The target is the energy transducer TonB from Hymenobacter.

Target sequence: MPVYKDGGGEGLMRFIAANTRYPAGHHESGKVFISFVITETGKVTAVYLQRGLGKPFDEEAVRVVKLLGDFTPYVERGIPSKISYTVPVFFPPKRK

Starting minibinder: ESLAESALKFYIEAFAEDDEKEVKKESKKFVEKNKDASADELIREVEKVVRNMLFQSKESRKEGLRVLKIAKKELRKLKNQ

Predicted structure:
């Protein structure tokens, strides 16, 4: 399975929490679900909104996921392959 | 829409609400949209969704697995009526 190169699952958690900003003038809370593809070389691509919370939250979640660094590639039977993931982005951001 | 797409939407709605009553409500919708699928087929697709979910914390993962457990029980119940 792919591993986020900058600290694995804990690094991923820290990155999303540190870079997600709560939109000014809003009070909503919940999860925005973002889907994306990890390429054969471990790059994050094809980032899109799966389920939103509302426009400013949705845009912020997409922005943060697009900032993710590389993963190790998904390797199936010795062959690097694409894989799709979905990540819930929390508003307000979850710390630890 | 495919069963895989339907399962993804179902789980996301159920996990977004994270409330047993809402999970049961979403399960009814999921079954209604996929009347030809068995309980096992529905469950396998939802389990695939959960395997490809990147939970941000151990706590979030536990919550997501709890939702999955409730969903599986409800899907079996709805298909065995």
């Amino acid at each position: 399975m792919p591993v986020y190169k900058d600290g694995g699952g804990e690094g991923l958690m820290r990155f999303i929490a540190a870079n997600t900003r709560y939109p000014a003038g809003h009070h909503e809370s919940g999860k925005v679900f973002i889907s994306f593809v990890i390429t054969e070389t471990g790059k994050v691509t094809a980032v899109y909104l799966q389920r939103g919370l509302g426009k400013p939250f949705d845009e912020e979640a997409v922005r943060v996921v697009k900032l993710l660094g590389d993963f190790t590639p998904y390797v199936e039977r010795g062959i690097p392959s694409k894989i799709s993931y979905t990540v819930p982005v929390f508003f307000p951001p979850k710390r630890k | 829409e495919s069963l895989a797409e339907s399962a993804l939407k179902f789980y996301i709605e159920a996990f977004a609400e994270d409330d047993e009553k809402e999970v049961k409500k979403e399960s009814k919708k999921f079954v209604e949209k996929n009347k030809d699928a068995s309980a096992d087929e529905l469950i396998r697709e939802v389990e695939k969704v959960v395997r490809n979910m990147l939970f941000q914390s151990k706590e979030s993962r536990k919550e997501g697995l709890r939702v999955l457990k409730i969903a599986k029980k409800e899907l079996r119940k709805l298909k065995n009526q």

All structures and binding outcomes described here were computed, and none was measured.

## Round 1: Phe15Arg and Ala16Thr

In the starting design, the first incumbent, helix 1 residue Phe15 packed against target Lys31, Phe33 and Pro88, and Ala16 against target Phe33 and Arg51. With Phe15Arg and Ala16Thr, predicted affinity fell sharply. Arg15 kept a backbone hydrogen bond to Lys31 but lost Pro88, while Thr16 only grazed the target. Placing a positive charge beside Lys31 probably contributed.

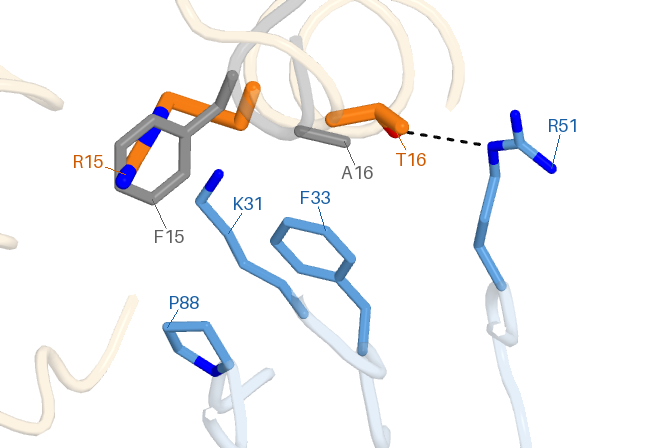
Phe15Arg and Ala16Thr near target Lys31, Phe33, Arg51 and Pro88, with old side chains gray, new ones orange and target residues blue. Only one of the repeated predictions is pictured each time, with dashes for its possible hydrogen bonds; the text counts only contacts that most of the models share.

## Round 2: Leu8His and Glu63Lys

Leu8, in helix 1, rested on target Gln50, and Glu63, in helix 4, brushed target Lys94. Benchmarked against the incumbent, the variant ranked far lower for predicted binding. No reliable pose emerged, leaving the cause uncertain.

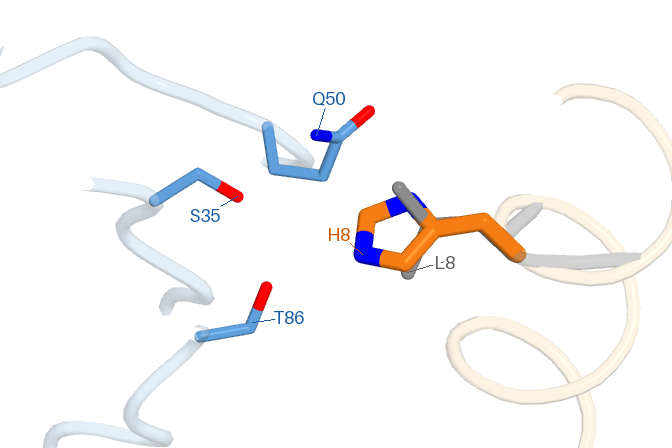
Leu8His overlaid on the earlier pose, near target Ser35, Gln50 and Thr86.

## Round 3: Phe15Leu and Ala16Met

Phe15 and Ala16 both lay against target Phe33. In the model, Phe15Leu with Ala16Met appeared roughly neutral. Both new side chains packed on Phe33, although packing on target Lys31, Arg51 and Pro88 lapsed. Keeping the patch hydrophobic may have sufficed, but the incumbent stayed.

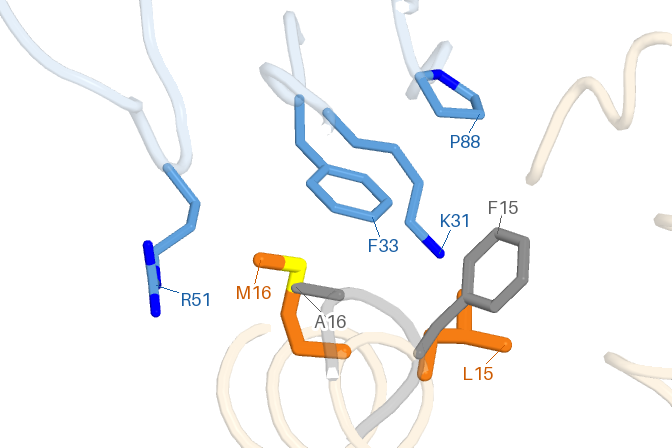
Phe15Leu and Ala16Met near target Lys31, Phe33, Arg51 and Pro88.

## Round 4: Leu54Met and Glu63Arg

Loop residue Leu54 nestled among target Leu12, Phe36, Tyr85 and Val87 and made a backbone-to-backbone hydrogen bond with target Thr86; Glu63 was peripheral. Computed binding strength seemed far below the incumbent's. The variant had no dependable pose. Unbranched methionine may have fitted the hydrophobic site poorly, though the charge reversal at 63 could also have mattered.

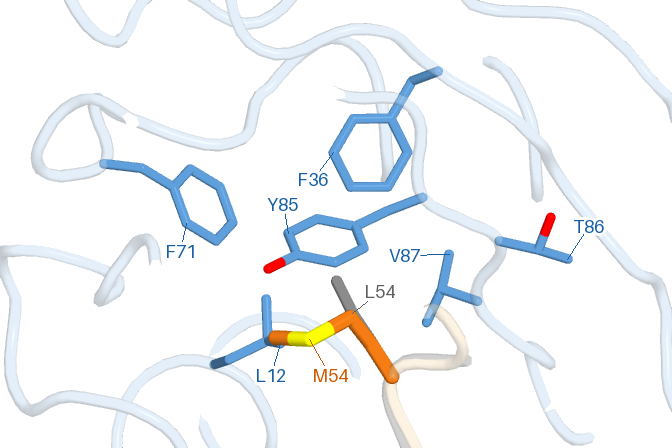
Leu54Met overlaid on the earlier pose, near target Leu12, Phe36, Tyr85 and Val87.

## Round 5: Met53Arg and Ser57Ile

In the same loop, Met53 covered target Phe33, Thr86 and Pro88, while Ser57 skimmed target Met13. Predicted affinity dropped steeply after these substitutions. The pose shifted, and Arg53 made only a backbone hydrogen bond to Thr86. Ile57 reached target Met13 and Phe90, but binder Asn52 lost its hold on target Tyr85 and Thr86. Arginine was probably a poor replacement on this largely nonpolar surface.

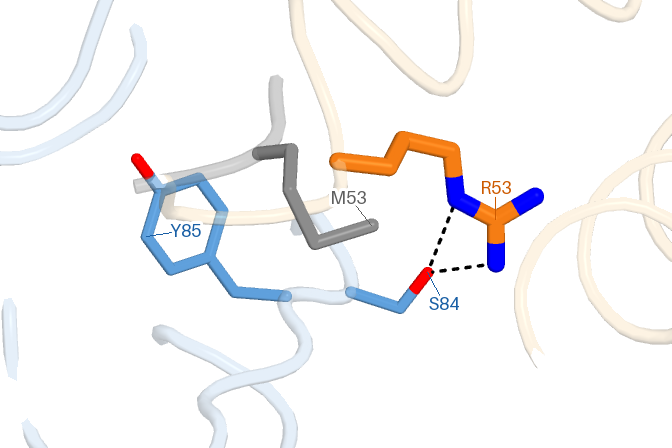
Met53Arg near target Ser84 and Tyr85, with the old binder overlaid on the new pose.

## Round 6: Ile12Ala and Glu26Gln

Binder Ile12 packed against target Phe33, Gln50 and Arg51; Glu26, in helix 2, had no lasting contact. The variant ranked higher for predicted binding and became the incumbent. Ala12 retained Phe33 and Arg51, binder Leu8 gained target Thr86, and Gln26 stayed off the interface. A smaller side chain may have let helix 1 settle better, although neither substitution was tested alone.

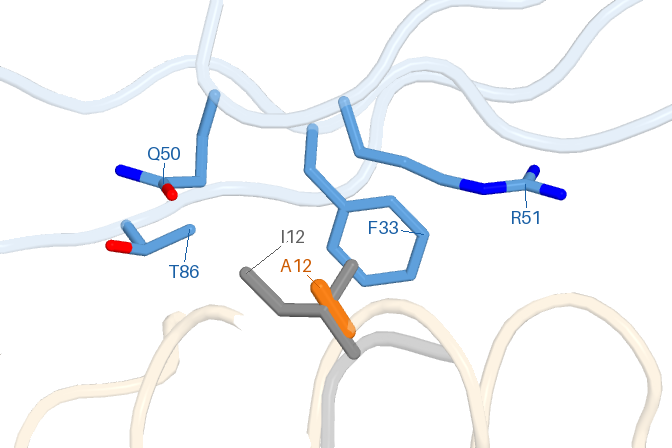
Ile12Ala near target Phe33, Gln50, Arg51 and Thr86.

## Round 7: Glu13Gly and Ser60Asp

Glu13, in helix 1, formed a salt bridge with target Arg51, and Ser60, in helix 4, touched target Phe90. Together the substitutions appeared to boost modelled binding, and both were carried forward. Gly13 gave up the bridge, while Asp60 kept Phe90 and paired with target Lys94. The new charge pair may have helped; the old one was apparently dispensable.

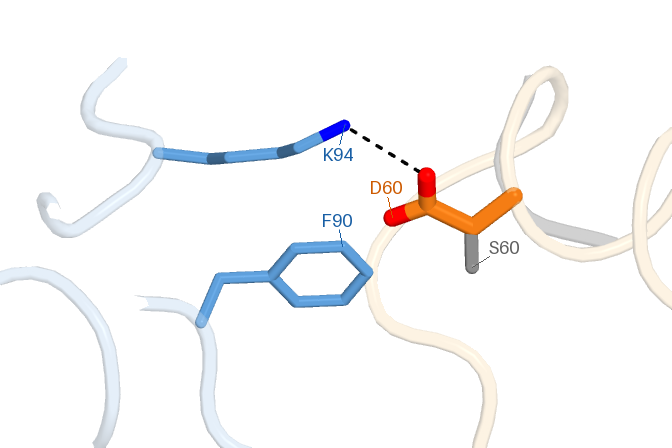
Ser60Asp near target Phe90 and Lys94.

## Round 8: Leu54Tyr and Gln56Tyr

Leu54 occupied its hydrophobic site, and loop neighbor Gln56 lay on target Met13, Val87 and Phe90. Predicted binding seemed much weaker than the incumbent's. Tyr54 hydrogen-bonded to the backbone of target Pro2 and Tyr4, and Tyr56 spread onto target Leu12 and Ile16. However, binder Phe15, Asn52 and Met53 each lost packing, suggesting that the bulky rings unsettled the surrounding interface.

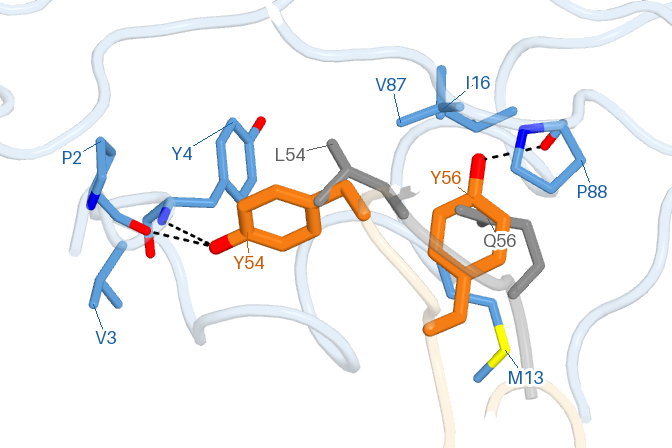
Leu54Tyr and Gln56Tyr near target Pro2, Tyr4, Met13, Ile16 and Pro88.

## Round 9: Ala12Pro and Glu17Ala

Ala12 sat against target Phe33 and Arg51, while Glu17 by now only grazed Arg51. Computed affinity decreased greatly relative to the incumbent. Pro12 kept alanine's contacts, but binder Leu8, Phe15 and Ala16 all lost interactions, and Ala17 made none. Proline cannot donate a backbone hydrogen bond and probably distorted helix 1.

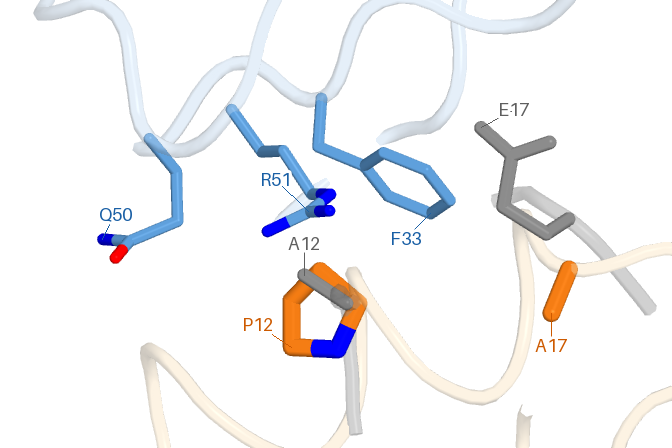
Ala12Pro and Glu17Ala near target Phe33, Gln50 and Arg51.

## Round 10: Leu8Lys and Asp18Ala

Leu8 packed on target Gln50 and Thr86; loop residue Asp18 had no stable contact. This variant outranked the incumbent for predicted binding and replaced it. Lys8 hydrogen-bonded to target Ser84, binder Asn52 to that residue's backbone, and binder Glu5 to target Tyr48 and Gln50. Ala18 remained uninvolved. These bonds, well suited to a polar stretch of target strands, plausibly outweighed some lost packing elsewhere.

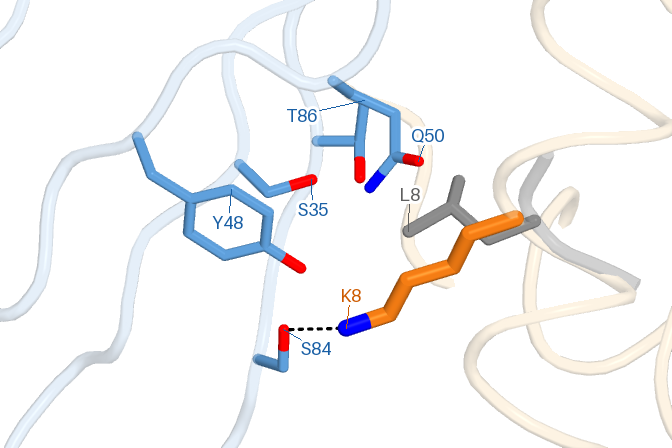
Leu8Lys near target Tyr48, Gln50, Ser84 and Thr86.

## Round 11: Lys8Ser and Ala12Phe

Lys8 bonded to target Ser84, and Ala12 faced target Phe33 and Arg51. The substitutions appeared to compromise predicted binding. Phe12 added target Gln50 and Thr86, but Ser8 lost contact and binder Glu5 lost its hydrogen bonds. Serine was probably too short, and the ring may have crowded the helix.

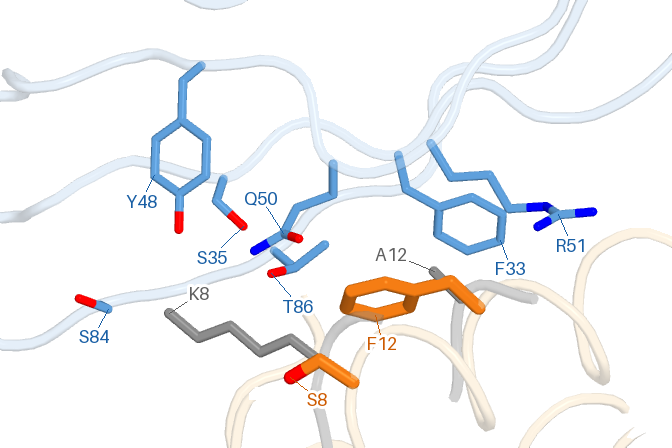
Lys8Ser and Ala12Phe near target Phe33, Tyr48, Gln50, Arg51 and Ser84.

## Round 12: Leu54Gln and Glu63Leu

Leu54 contacted target Phe36, Tyr85 and Val87, whereas Glu63 had no persistent partner. Modelled binding strength seemed far lower than the incumbent's. No trustworthy pose was found. A polar amide would likely be costly to bury in leucine's place, although Glu63Leu may have contributed.

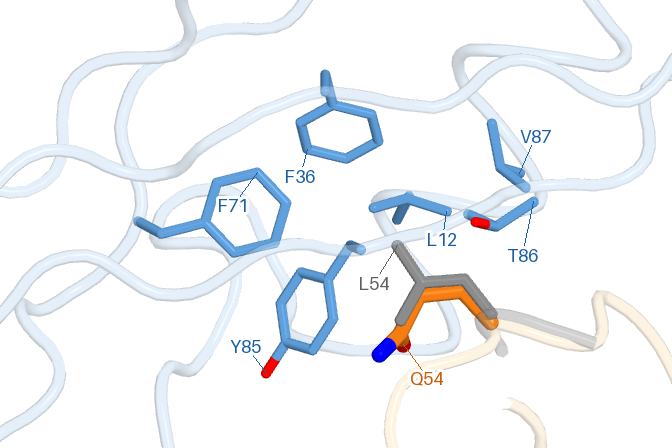
Leu54Gln overlaid on the earlier pose, near target Phe36, Tyr85 and Val87.

## Round 13: Ala12Ser and Ala16Tyr

Both alanines touched target Arg51; Ala12 also met target Phe33, and Ala16 made a backbone hydrogen bond to target Lys31. Predicted affinity declined sharply, and the variant could not be placed confidently. Since methionine had been tolerated at 16, size alone seemed an incomplete explanation; tyrosine's rigid ring or serine's polarity may have mattered.

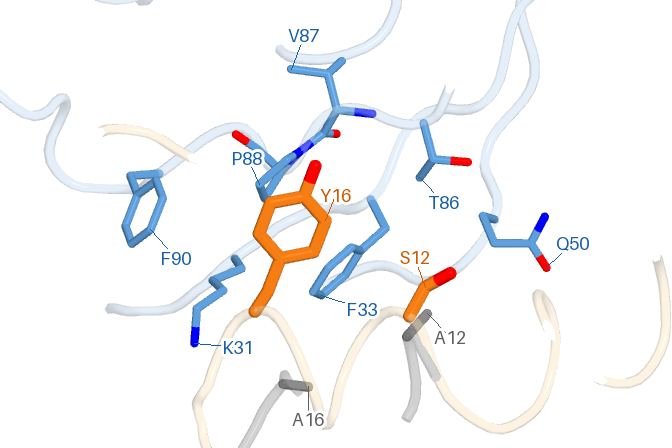
Ala12Ser and Ala16Tyr overlaid on the earlier pose, near target Lys31, Phe33 and Pro88.

## Round 14: Phe55Leu and Asp60Arg

Loop residue Phe55 lightly touched target Met13 and Pro88, and Asp60 rested on target Phe90. Against the incumbent, the variant ranked much lower for computed binding. Its pose was unresolved. Arg60 might have been repelled by target Lys94, or Phe55 might have supported the binder's loop.

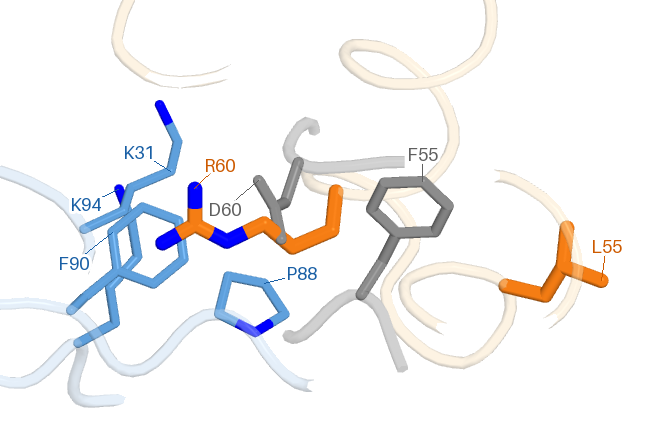
Phe55Leu and Asp60Arg overlaid on the earlier pose, near target Pro88, Phe90 and Lys94.

## Round 15: Phe15Leu and Asp60Glu

Phe15 packed on target Lys31 and Phe33, and Asp60 on target Phe90. The pair appeared to weaken predicted binding. Glu60 formed a salt bridge with target Lys94, but Leu15 stopped packing on Lys31, and binder Ala16 lost its backbone bond there. Leucine's near neutrality in round 3 may have depended on Met16 or on that earlier design.

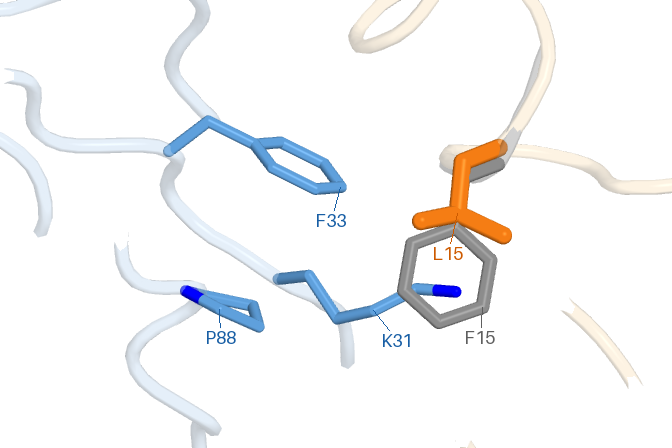
Phe15Leu near target Lys31, Phe33 and Pro88.

## Round 16: Glu5Arg and Phe15Leu

Glu5, in helix 1, hydrogen-bonded to target Tyr48 and Gln50, while Phe15 lay on target Lys31 and Phe33. Binding was predicted to be far weaker than the incumbent's. Leu15 behaved as in round 15, and Arg5 found no steady partner, though salt bridges appeared elsewhere. The steeper decline suggested that losing Glu5 was costly.

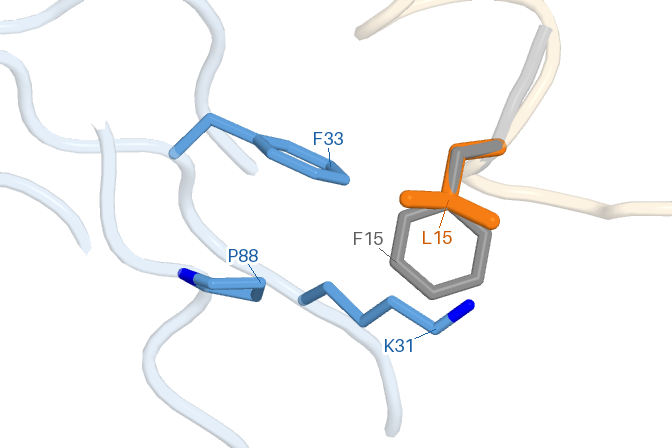
Phe15Leu beside target Lys31, Phe33 and Pro88.

## Round 17: Glu5Ser and Glu63Ala

Glu5 engaged target Tyr48 and Gln50, and Glu63 had no consistent contact. Expected affinity decreased greatly. Neither new residue held the target, and binder Gln56 slipped off target Pro88. Serine probably lacked the reach for glutamate's hydrogen bonds, though Glu63Ala was not separately tested.

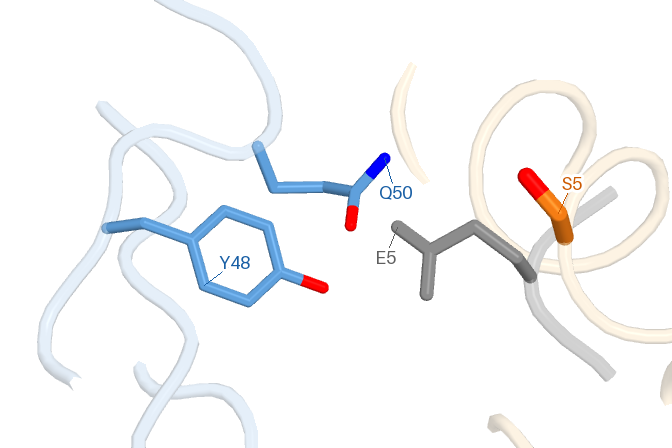
Glu5Ser near target Tyr48 and Gln50.

## The final design and the target's preferences

The round 10 variant was best overall, with a confidently modelled interface and far better predicted binding than the start. It carried Leu8Lys, Ile12Ala, Glu13Gly, Asp18Ala, Glu26Gln and Ser60Asp.

Final sequence: ESLAESAKKFYAGAFAEADEKEVKKQSKKFVEKNKDASADELIREVEKVVRNMLFQSKEDRKEGLRVLKIAKKELRKLKNQ

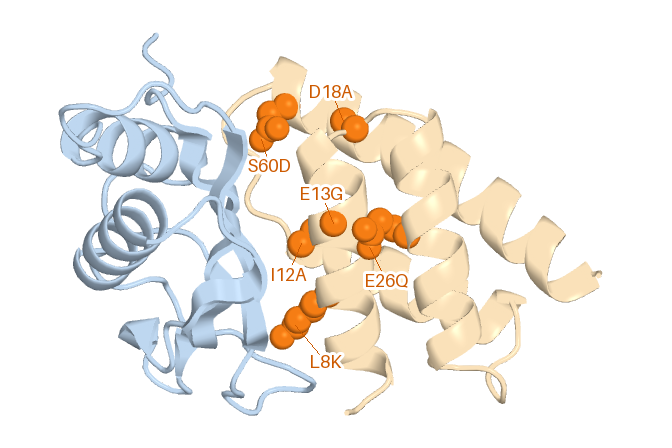
The final complex, with the target pale blue, the binder pale orange and side chains differing from the start as orange spheres.

The predictions favor a hydrophobic binder loop, with Met53 over target Phe33, Thr86 and Pro88, and Leu54 against target Phe36, Tyr85 and Val87. Binder Asn52 and Leu54 secure it through backbone hydrogen bonds to Thr86, while Gln56 and Asp60 cover target Phe90.

In helix 1, they favor small nonpolar Ala12 and aromatic Phe15 against target Phe33, alongside Ala16. Long, charged side chains suit the polar edge, where binder Glu5 reaches target Tyr48 and Gln50 and binder Lys8 reaches target Ser84.

They disfavor arginine at binder positions 5, 15, 53 and 60, serine at 5 or 8, proline or a ring at 12, and methionine, glutamine or tyrosine at 54. Every variant replacing Glu63 also fared poorly despite its minimal contact. Because substitutions always came in pairs, these individual preferences remain inferences.